# Designing a minibinder for a HIT family protein

A loop proline, set among hydrophobic and charged side chains, marks this site on the target, a HIT family protein from Cardiobacteriales. The binder is a helical protein of 94 residues. All structures and outcomes are computed, not measured, with each effect coming from a comparison of predicted interfaces.

Target: MSILTDIVSGKRPAIKVYETVKFLAIMAQAPNAIGHVICFPKQETHDLFALDNDIYHDFFAFIQVVALGLKEVVPCRKIGMASIGLAVEHVHVHLVPANQAMDMNFMDSKVSVTEEIKQRLAKQIAQKIVQSKS

Starting binder: SDVAKLSEEEKKDKVETAEIVAEQMVKRYKNFNEEEKKLFVDNMAYVLSNKLKYEGSEEKLAEKILEKYKDKGLLKKIIKKVIKNVIKFVKKDQ

The two are predicted to dock like this:
């Protein structure tokens, strides 16, 4: 049972950014940059590229929606995207507001972000996503 | 009006976020002294908050920053070093 499954079930707290029936986006617990978000399917699976085509395409549509909302809230040169899965095997995609290459260094680049700032950013991102759909 | 008030609150949130981002960015500038770091954070936060206004207009942004400090007794070389590092952010995406 992964820590992401525990978040979906409510056994582990997380700051939710956006949620659909199949997918969840949360603020990263140990962010690489301000506004680092993690997107994942609620159903635990361990190989991103082995997802059914329909689920795979729906997942990347979800990721795009989140990334566009994130870019409207957090100033950055690019939204960096990575799928690694070597420590937590539950499929997840990182969305990192990147201004420097080191922001994509998952070994060393960690920043301190208060829970209050994470909550404010999550609310703002969610609002931008909802505004873009109406 | 209500629209103007919402715009001002949105501007404050944007500035605060930009300051936080700029503070994280400056930590990677190992060749900056403390004065240069402060100038970088202030001006990078401004650039981040105003990217659309200055996109593609590096010279206009550089002039704006120079004007801000013209009577502050700062060495022009220090101000220009900071400008060199912040104006890159308003270059148009290719």
């Amino acid at each position: 049972m992964s820590i992401l499954t525990d978040i979906v079930s409510g056994k582990r707290p997380a700051i939710k950014v956006y949620e659909t029936v199949k997918f969840l986006a949360i603020m990263a617990q140990a962010p690489n940059a301000i506004g680092h978000v993690i997107c994942f399917p609620k159903q635990e699976t361990h190989d991103l590229f082995a997802l059914d085509n329909d689920i795979y395409h729906d997942f990347f549509a979800f990721i795009q929606v989140v990334a566009l909302g994130l870019k409207e809230v957090v100033p950055c040169r690019k939204i960096g995207m990575a799928s690694i899965g070597l420590a937590v095997e539950h499929v997840h995609v990182h969305l990192v507001p990147a201004n420097q290459a080191m922001d994509m260094n998952f070994m060393d680049s960690k920043v301190s972000v208060t829970e209050e700032i994470k909550q404010r950013l999550a609310k703002q991102i969610a609002q931008k996503i909802v505004q873009s759909k109406s | 009006s209500d629209v103007a008030k919402l715009s001002e609150e949105e501007k404050k949130d944007k500035v605060e976020t930009a300051e936080i981002v700029a503070e994280q960015m400056v930590k990677r500038y190992k060749n900056f002294n403390e004065e240069e770091k402060k100038l970088f954070v202030d001006n990078m936060a401004y650039v981040l908050s105003n990217k659309l206004k200055y996109e593609g207009s590096e010279e206009k942004l550089a002039e704006k920053i120079l004007e801000k400090y013209k009577d502050k007794g700062l060495l022009k070389k220090i101000i220009k070093k900071v400008i060199k590092n912040v104006i890159k952010f308003v270059k148009k995406d290719q």

Each round mutates the best design so far and is compared with it. Mutations carry forward only where stated.

1. What does Val21Met + Arg28Gly do to binder helix 1, where Val21 grazes target Ile34 and Pro75, and Arg28 salt-bridges target Asp103 and hydrogen-bonds to Gln100 and Ser109? Prediction: The variant ranks lower, with no reliable pose. Glycine cannot replace arginine's polar contacts, though methionine may also contribute.

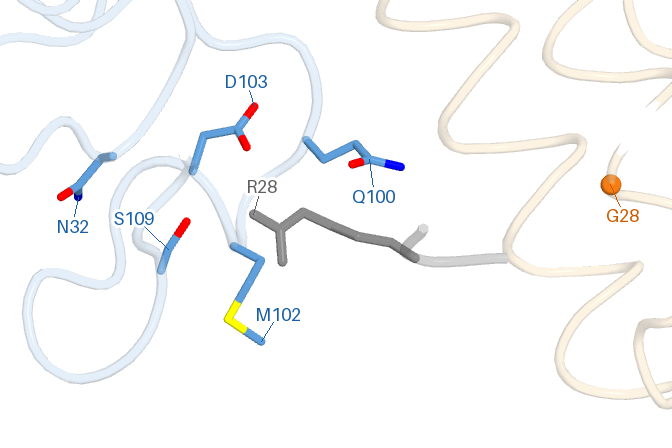
Arg28Gly on the earlier pose near target Gln100 and Asp103, with the old side chain gray, the new orange and target residues blue. Throughout, dashed lines are the polar contacts of just the one model drawn; the text follows the consensus of the predictions, so the two can differ.

2. How does Glu16Met + Leu48Glu fare, given that Glu16 in helix 1 pairs with target Arg120 and Leu48 in helix 2 rests on target Pro75? Prediction: It is less likely to bind, by the model, and its placement is uncertain. Losing a salt bridge and putting charge beside proline could both hurt.

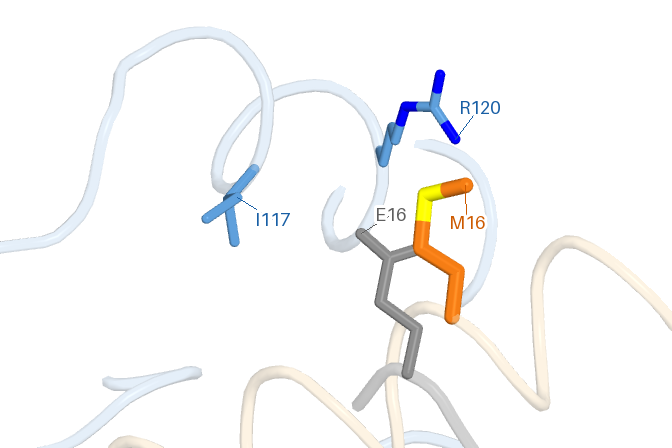
Glu16Met near target Ile117 and Arg120.

3. What follows from Ala18Leu, at a helix 1 alanine that just reaches target Pro75? Prediction: Binding is predicted to be worse, and no clear pose emerges. Leucine may not fit among its present neighbors.

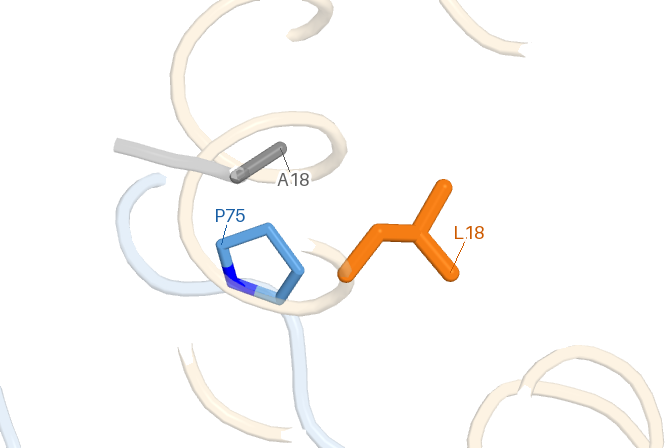
Ala18Leu on the earlier pose beside target Pro75.

4. What if Leu48Phe replaces the leucine lying against target Pro75? Prediction: The rank is about the same. Phe48 keeps that contact, and binder Asp93 meets target Arg77. Either hydrophobic side chain seems able to cover the proline ring.

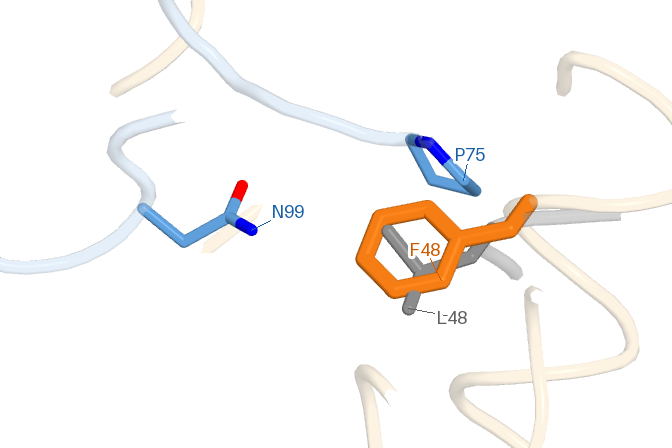
Leu48Phe near target Pro75 and Asn99.

5. What comes of Glu10Ile + Glu16Asp, at helix 1 glutamates paired with target Lys128 and Arg120, respectively? Prediction: The pair is predicted to destabilize the complex, leaving its geometry unsettled. Isoleucine removes one charge and aspartate shortens the other's reach, which may compromise both bridges.

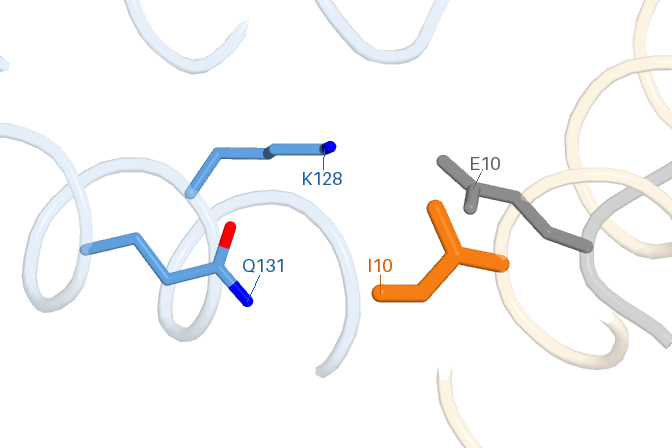
Glu10Ile near target Lys128 and Gln131.

6. How does Leu48Ile + Phe89Leu compare, when Leu48 touches target Pro75 and Phe89 in helix 4 leans on target Arg77 and Asn99? Prediction: It ranks lower and cannot be placed confidently. Both positions stay hydrophobic, so shape or size may matter at either.

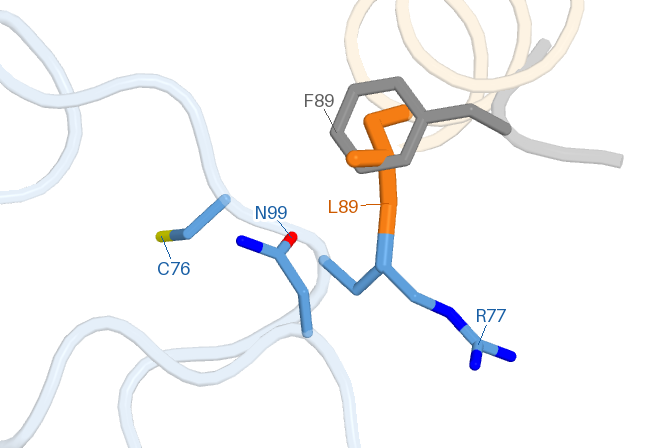
Phe89Leu near target Cys76, Arg77 and Asn99.

7. What about Asp13Asn + Val21Ser in helix 1, where Asp13 hydrogen-bonds to target Gln124 and Val21 brushes target Ile34, Val74, Pro75 and Asn99? Prediction: The variant is predicted to bind worse, without a dependable pose. Serine may be too small for this patch, but its effect is not isolated.

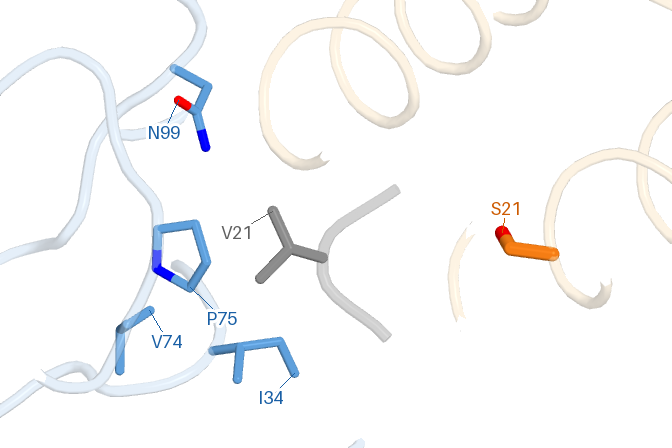
Val21Ser on the earlier pose near target Ile34, Val74, Pro75 and Asn99.

8. What does Glu19Val + Asn85Glu do at positions in helices 1 and 4 that lack steady target contacts? Prediction: The design ranks lower, with uncertain placement. Contacts do not explain this, though valine is a poorer helix former than glutamate.

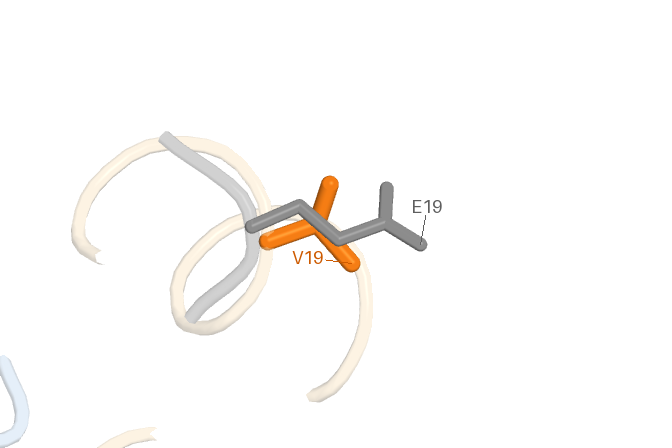
Glu19Val, with no target residue close enough to draw.

9. What does Lys51Phe + Leu75Glu do at positions in helix 2 and a loop, also without steady target contacts? Prediction: The design ranks higher, and both mutations carry forward. Neither new residue engages the target, so the effect is probably indirect. Binder Lys14 and Arg28 gain hydrogen bonds to the target backbone at Glu72 and Asn32, while binder Glu10 loses its salt bridge and Phe89 its packing against target Arg77.

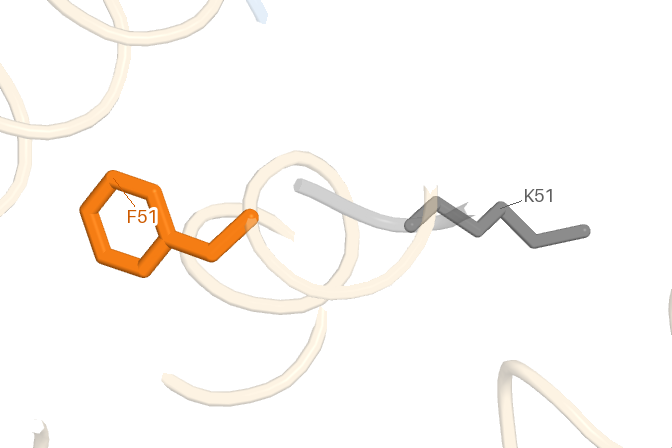
Lys51Phe, with the old binder laid onto the new pose and no target residue nearby.

10. How does Arg28Lys + Leu39Trp fare, when Arg28 engages target Asn32, Met102 and Asp103, and Leu39 in helix 2 has no steady target partner? Prediction: It is far less likely to bind, by the model, and has no trustworthy pose. Lysine keeps the charge but may not reproduce arginine's spread of hydrogen bonds, and tryptophan could disturb the binder's fold.

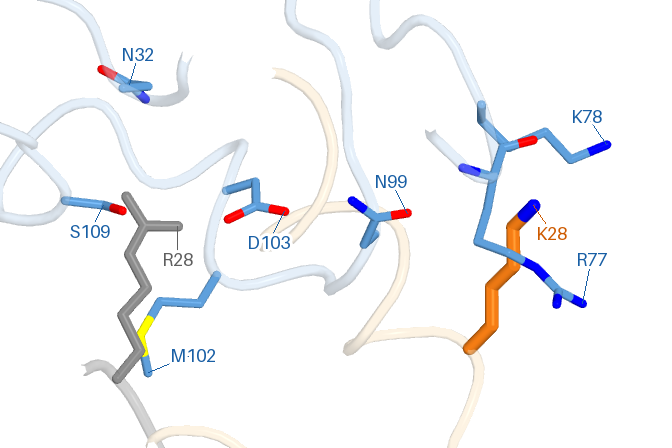
Arg28Lys on the earlier pose near target Asn32, Met102 and Asp103.

11. What comes of Ser1Met + Thr17Tyr, where terminal Ser1 grazes target Glu72 and Thr17 in helix 1 skims target Val73, Val74, Pro75 and Leu121? Prediction: Binding is predicted to be better, and both mutations are kept. Tyr17 lies against target Ile34, Pro75, Leu121 and Gln124, hydrogen-bonding to the last, and binder Glu10 regains its bridge. Met1 makes no steady contact, so the likelier cause is tyrosine filling a hydrophobic patch with a polar rim.

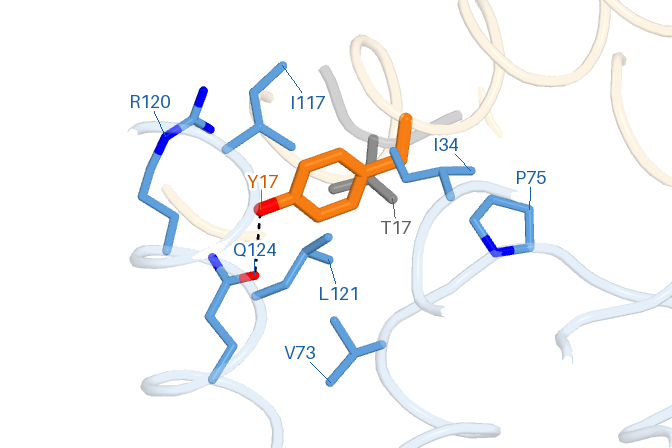
Thr17Tyr near target Ile34, Pro75, Leu121 and Gln124.

12. What if Tyr17Glu + Val21Tyr replaces that tyrosine and the valine lightly touching target Ile34, Pro75 and Asn99? Prediction: The variant ranks far lower, with no clear pose. Glutamate probably suits the hydrophobic patch poorly, and a ring at binder position 21 may crowd the interface.

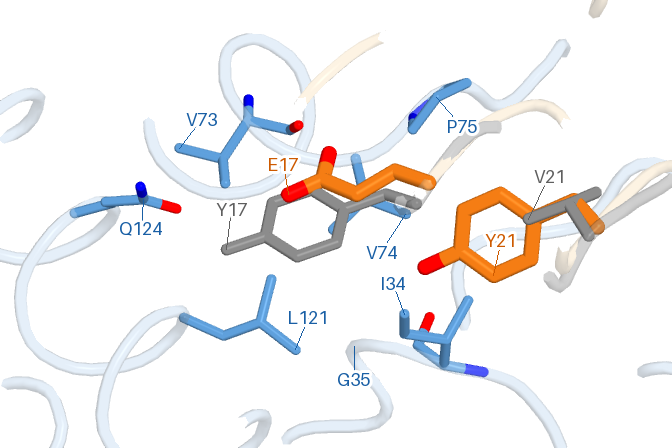
Tyr17Glu + Val21Tyr on the earlier pose near target Ile34, Pro75 and Leu121.

13. How does Ala18Gly + Arg28Gln compare, with Ala18 resting on target Pro75 and Arg28 engaging target Gln100, Met102, Asp103 and Ser109? Prediction: The rank hardly moves. Packing around target Pro75 thins, but Gln28 hydrogen-bonds to target Gln100 and Asp103 and still touches Met102. Its amide may stand in for arginine despite lacking charge.

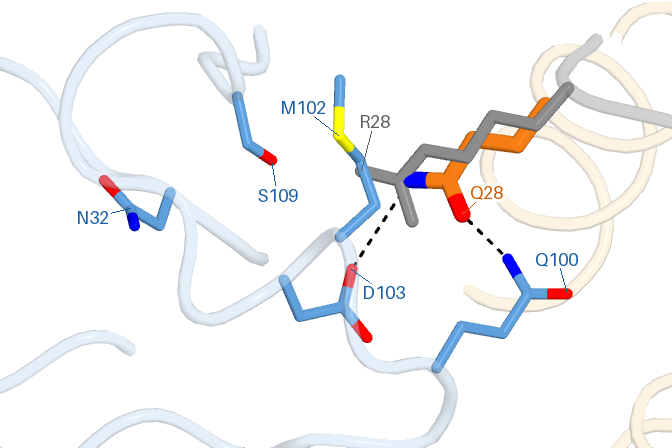
Arg28Gln near target Gln100, Met102 and Asp103.

14. What follows from Ala18Leu + Val21Gln, with Ala18 against target Pro75 and Val21 just reaching target Ile34, Pro75 and Asn99? Prediction: The pair is predicted to stabilize the complex and carries forward. Leu18 covers the proline, while Gln21 touches target Ile34 and hydrogen-bonds to Asn99 and the Pro75 backbone. Leucine alone ranks lower in round 3, so glutamine's polar reach or the changed surroundings may make the difference.

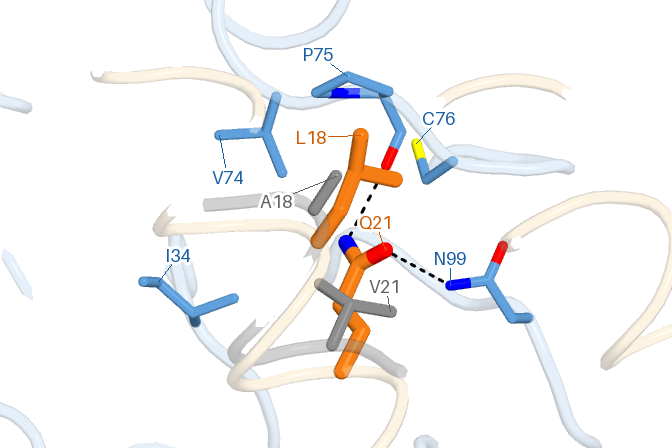
Ala18Leu + Val21Gln near target Ile34, Pro75 and Asn99.

15. What about Glu10Gln + Tyr17Leu, when Glu10 now grazes target Lys128 and Tyr17 contacts target Ile34, Leu121 and Gln124? Prediction: The variant is predicted to bind far worse. Gln10 has no steady partner, Leu17 keeps only target Ile34, and binder Asp13 also loses its bond to target Gln124. Tyrosine's length and hydroxyl are probably missed.

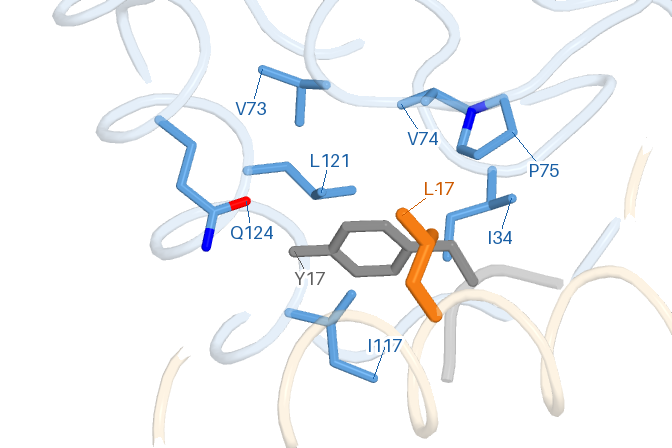
Tyr17Leu near target Ile34, Leu121 and Gln124.

16. What does Arg28Lys + Tyr54Gln do, when Arg28 bridges target Asp103 and Asp108, and Tyr54 in helix 2 brushes target Pro75? Prediction: The design ranks far lower. Lys28 touches target Met102 and bonds to Ser109 but bridges neither aspartate, and Gln54 makes no steady contact. Arginine's lost network may be responsible, along with reduced packing on the proline.

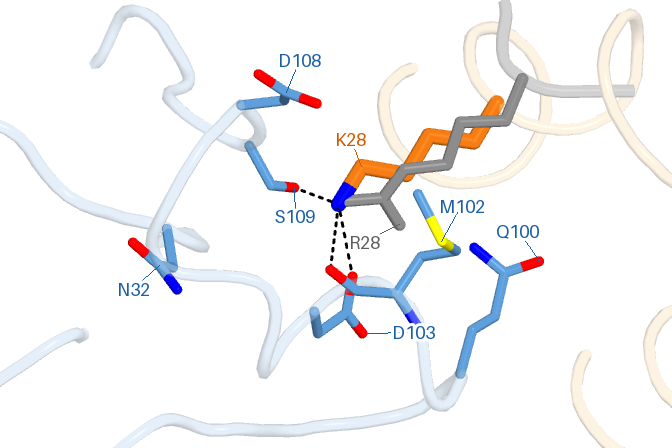
Arg28Lys near target Met102, Asp103, Asp108 and Ser109.

17. How does Glu16Trp + Tyr17Ser fare, with Glu16 engaging target Ile117 and Arg120, and Tyr17 spanning target Ile34, Leu121 and Gln124? Prediction: By the model, it is much less likely to bind, and its pose is unresolved. Removing both a salt bridge and tyrosine's packing is a plausible cause.

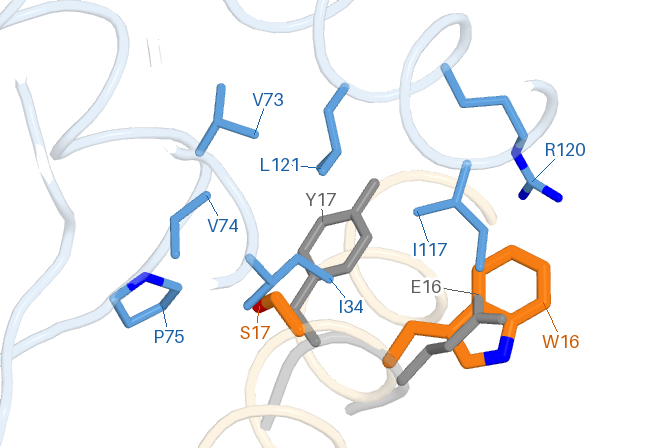
Glu16Trp + Tyr17Ser near target Ile34, Arg120 and Leu121.

18. What comes of Ser49Phe, at a helix 2 serine with no steady target contact? Prediction: It ranks higher and is kept. Phe49 has no steady target partner either, so contacts leave the gain unexplained. The ring might firm up the binder's own fold.

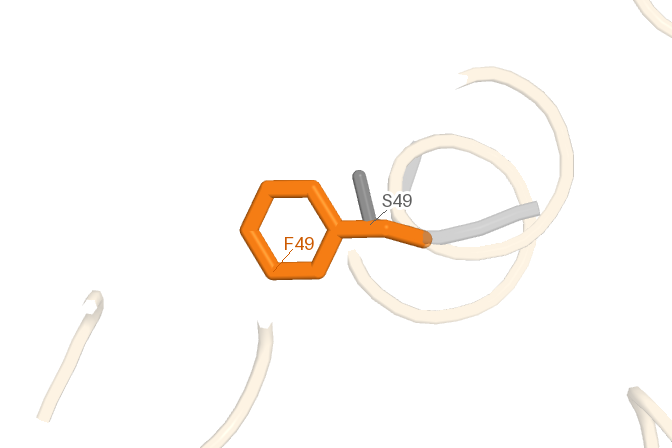
Ser49Phe, with no target residue close enough to draw.

19. What if Asp13Asn neutralizes the aspartate that salt-bridges target Arg120 and hydrogen-bonds to Gln124? Prediction: Binding is predicted to be about the same. Asn13 lies against target Arg120 and hydrogen-bonds to it, suggesting that this position can do without charge.

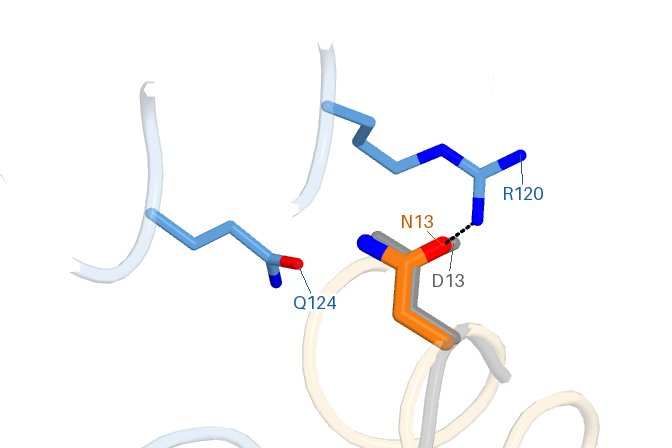
Asp13Asn near target Arg120 and Gln124.

The best design overall comes from round 18 and ranks far higher than the start, with a confidently predicted interface. It carries Ser1Met + Thr17Tyr + Ala18Leu + Val21Gln + Ser49Phe + Lys51Phe + Leu75Glu.

Final binder: MDVAKLSEEEKKDKVEYLEIQAEQMVKRYKNFNEEEKKLFVDNMAYVLFNFLKYEGSEEKLAEKILEKYKDKGLEKKIIKKVIKNVIKFVKKDQ

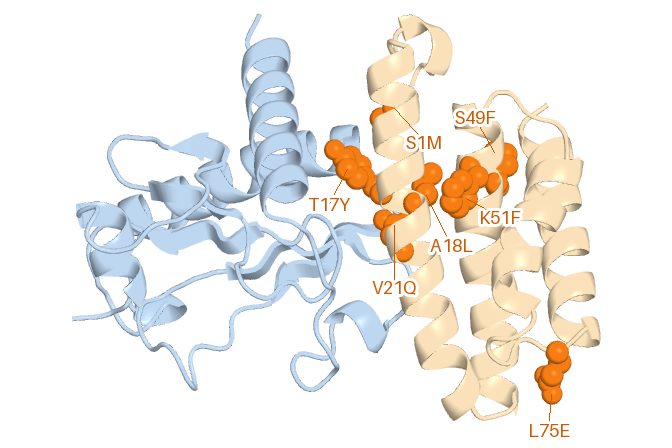
The final complex, with the target pale blue, the binder pale orange and side chains that differ from the start as orange spheres.

The predictions favor an interface carried by binder helix 1. At its center, they favor tyrosine at 17 to span target Ile34, Leu121 and Gln124, and leucine at 18 together with glutamine at 21 to engage both the ring and the backbone of target Pro75. Binder position 28 suits a long side chain with a branched polar tip, arginine or possibly glutamine, facing target Gln100 and Asp103. Opposite target Arg120, glutamate is favored at 16, while 13 accepts aspartate or asparagine. Binder helix 2 adds contacts around target Pro75, Arg77 and Asn99, and phenylalanine at 49 appears to help indirectly.

The predictions disfavor lysine or glycine at 28, replacing binder Tyr17 or Glu16, and methionine, serine or tyrosine at 21. Each of these cautions rests on paired mutations, so the partner may share the blame.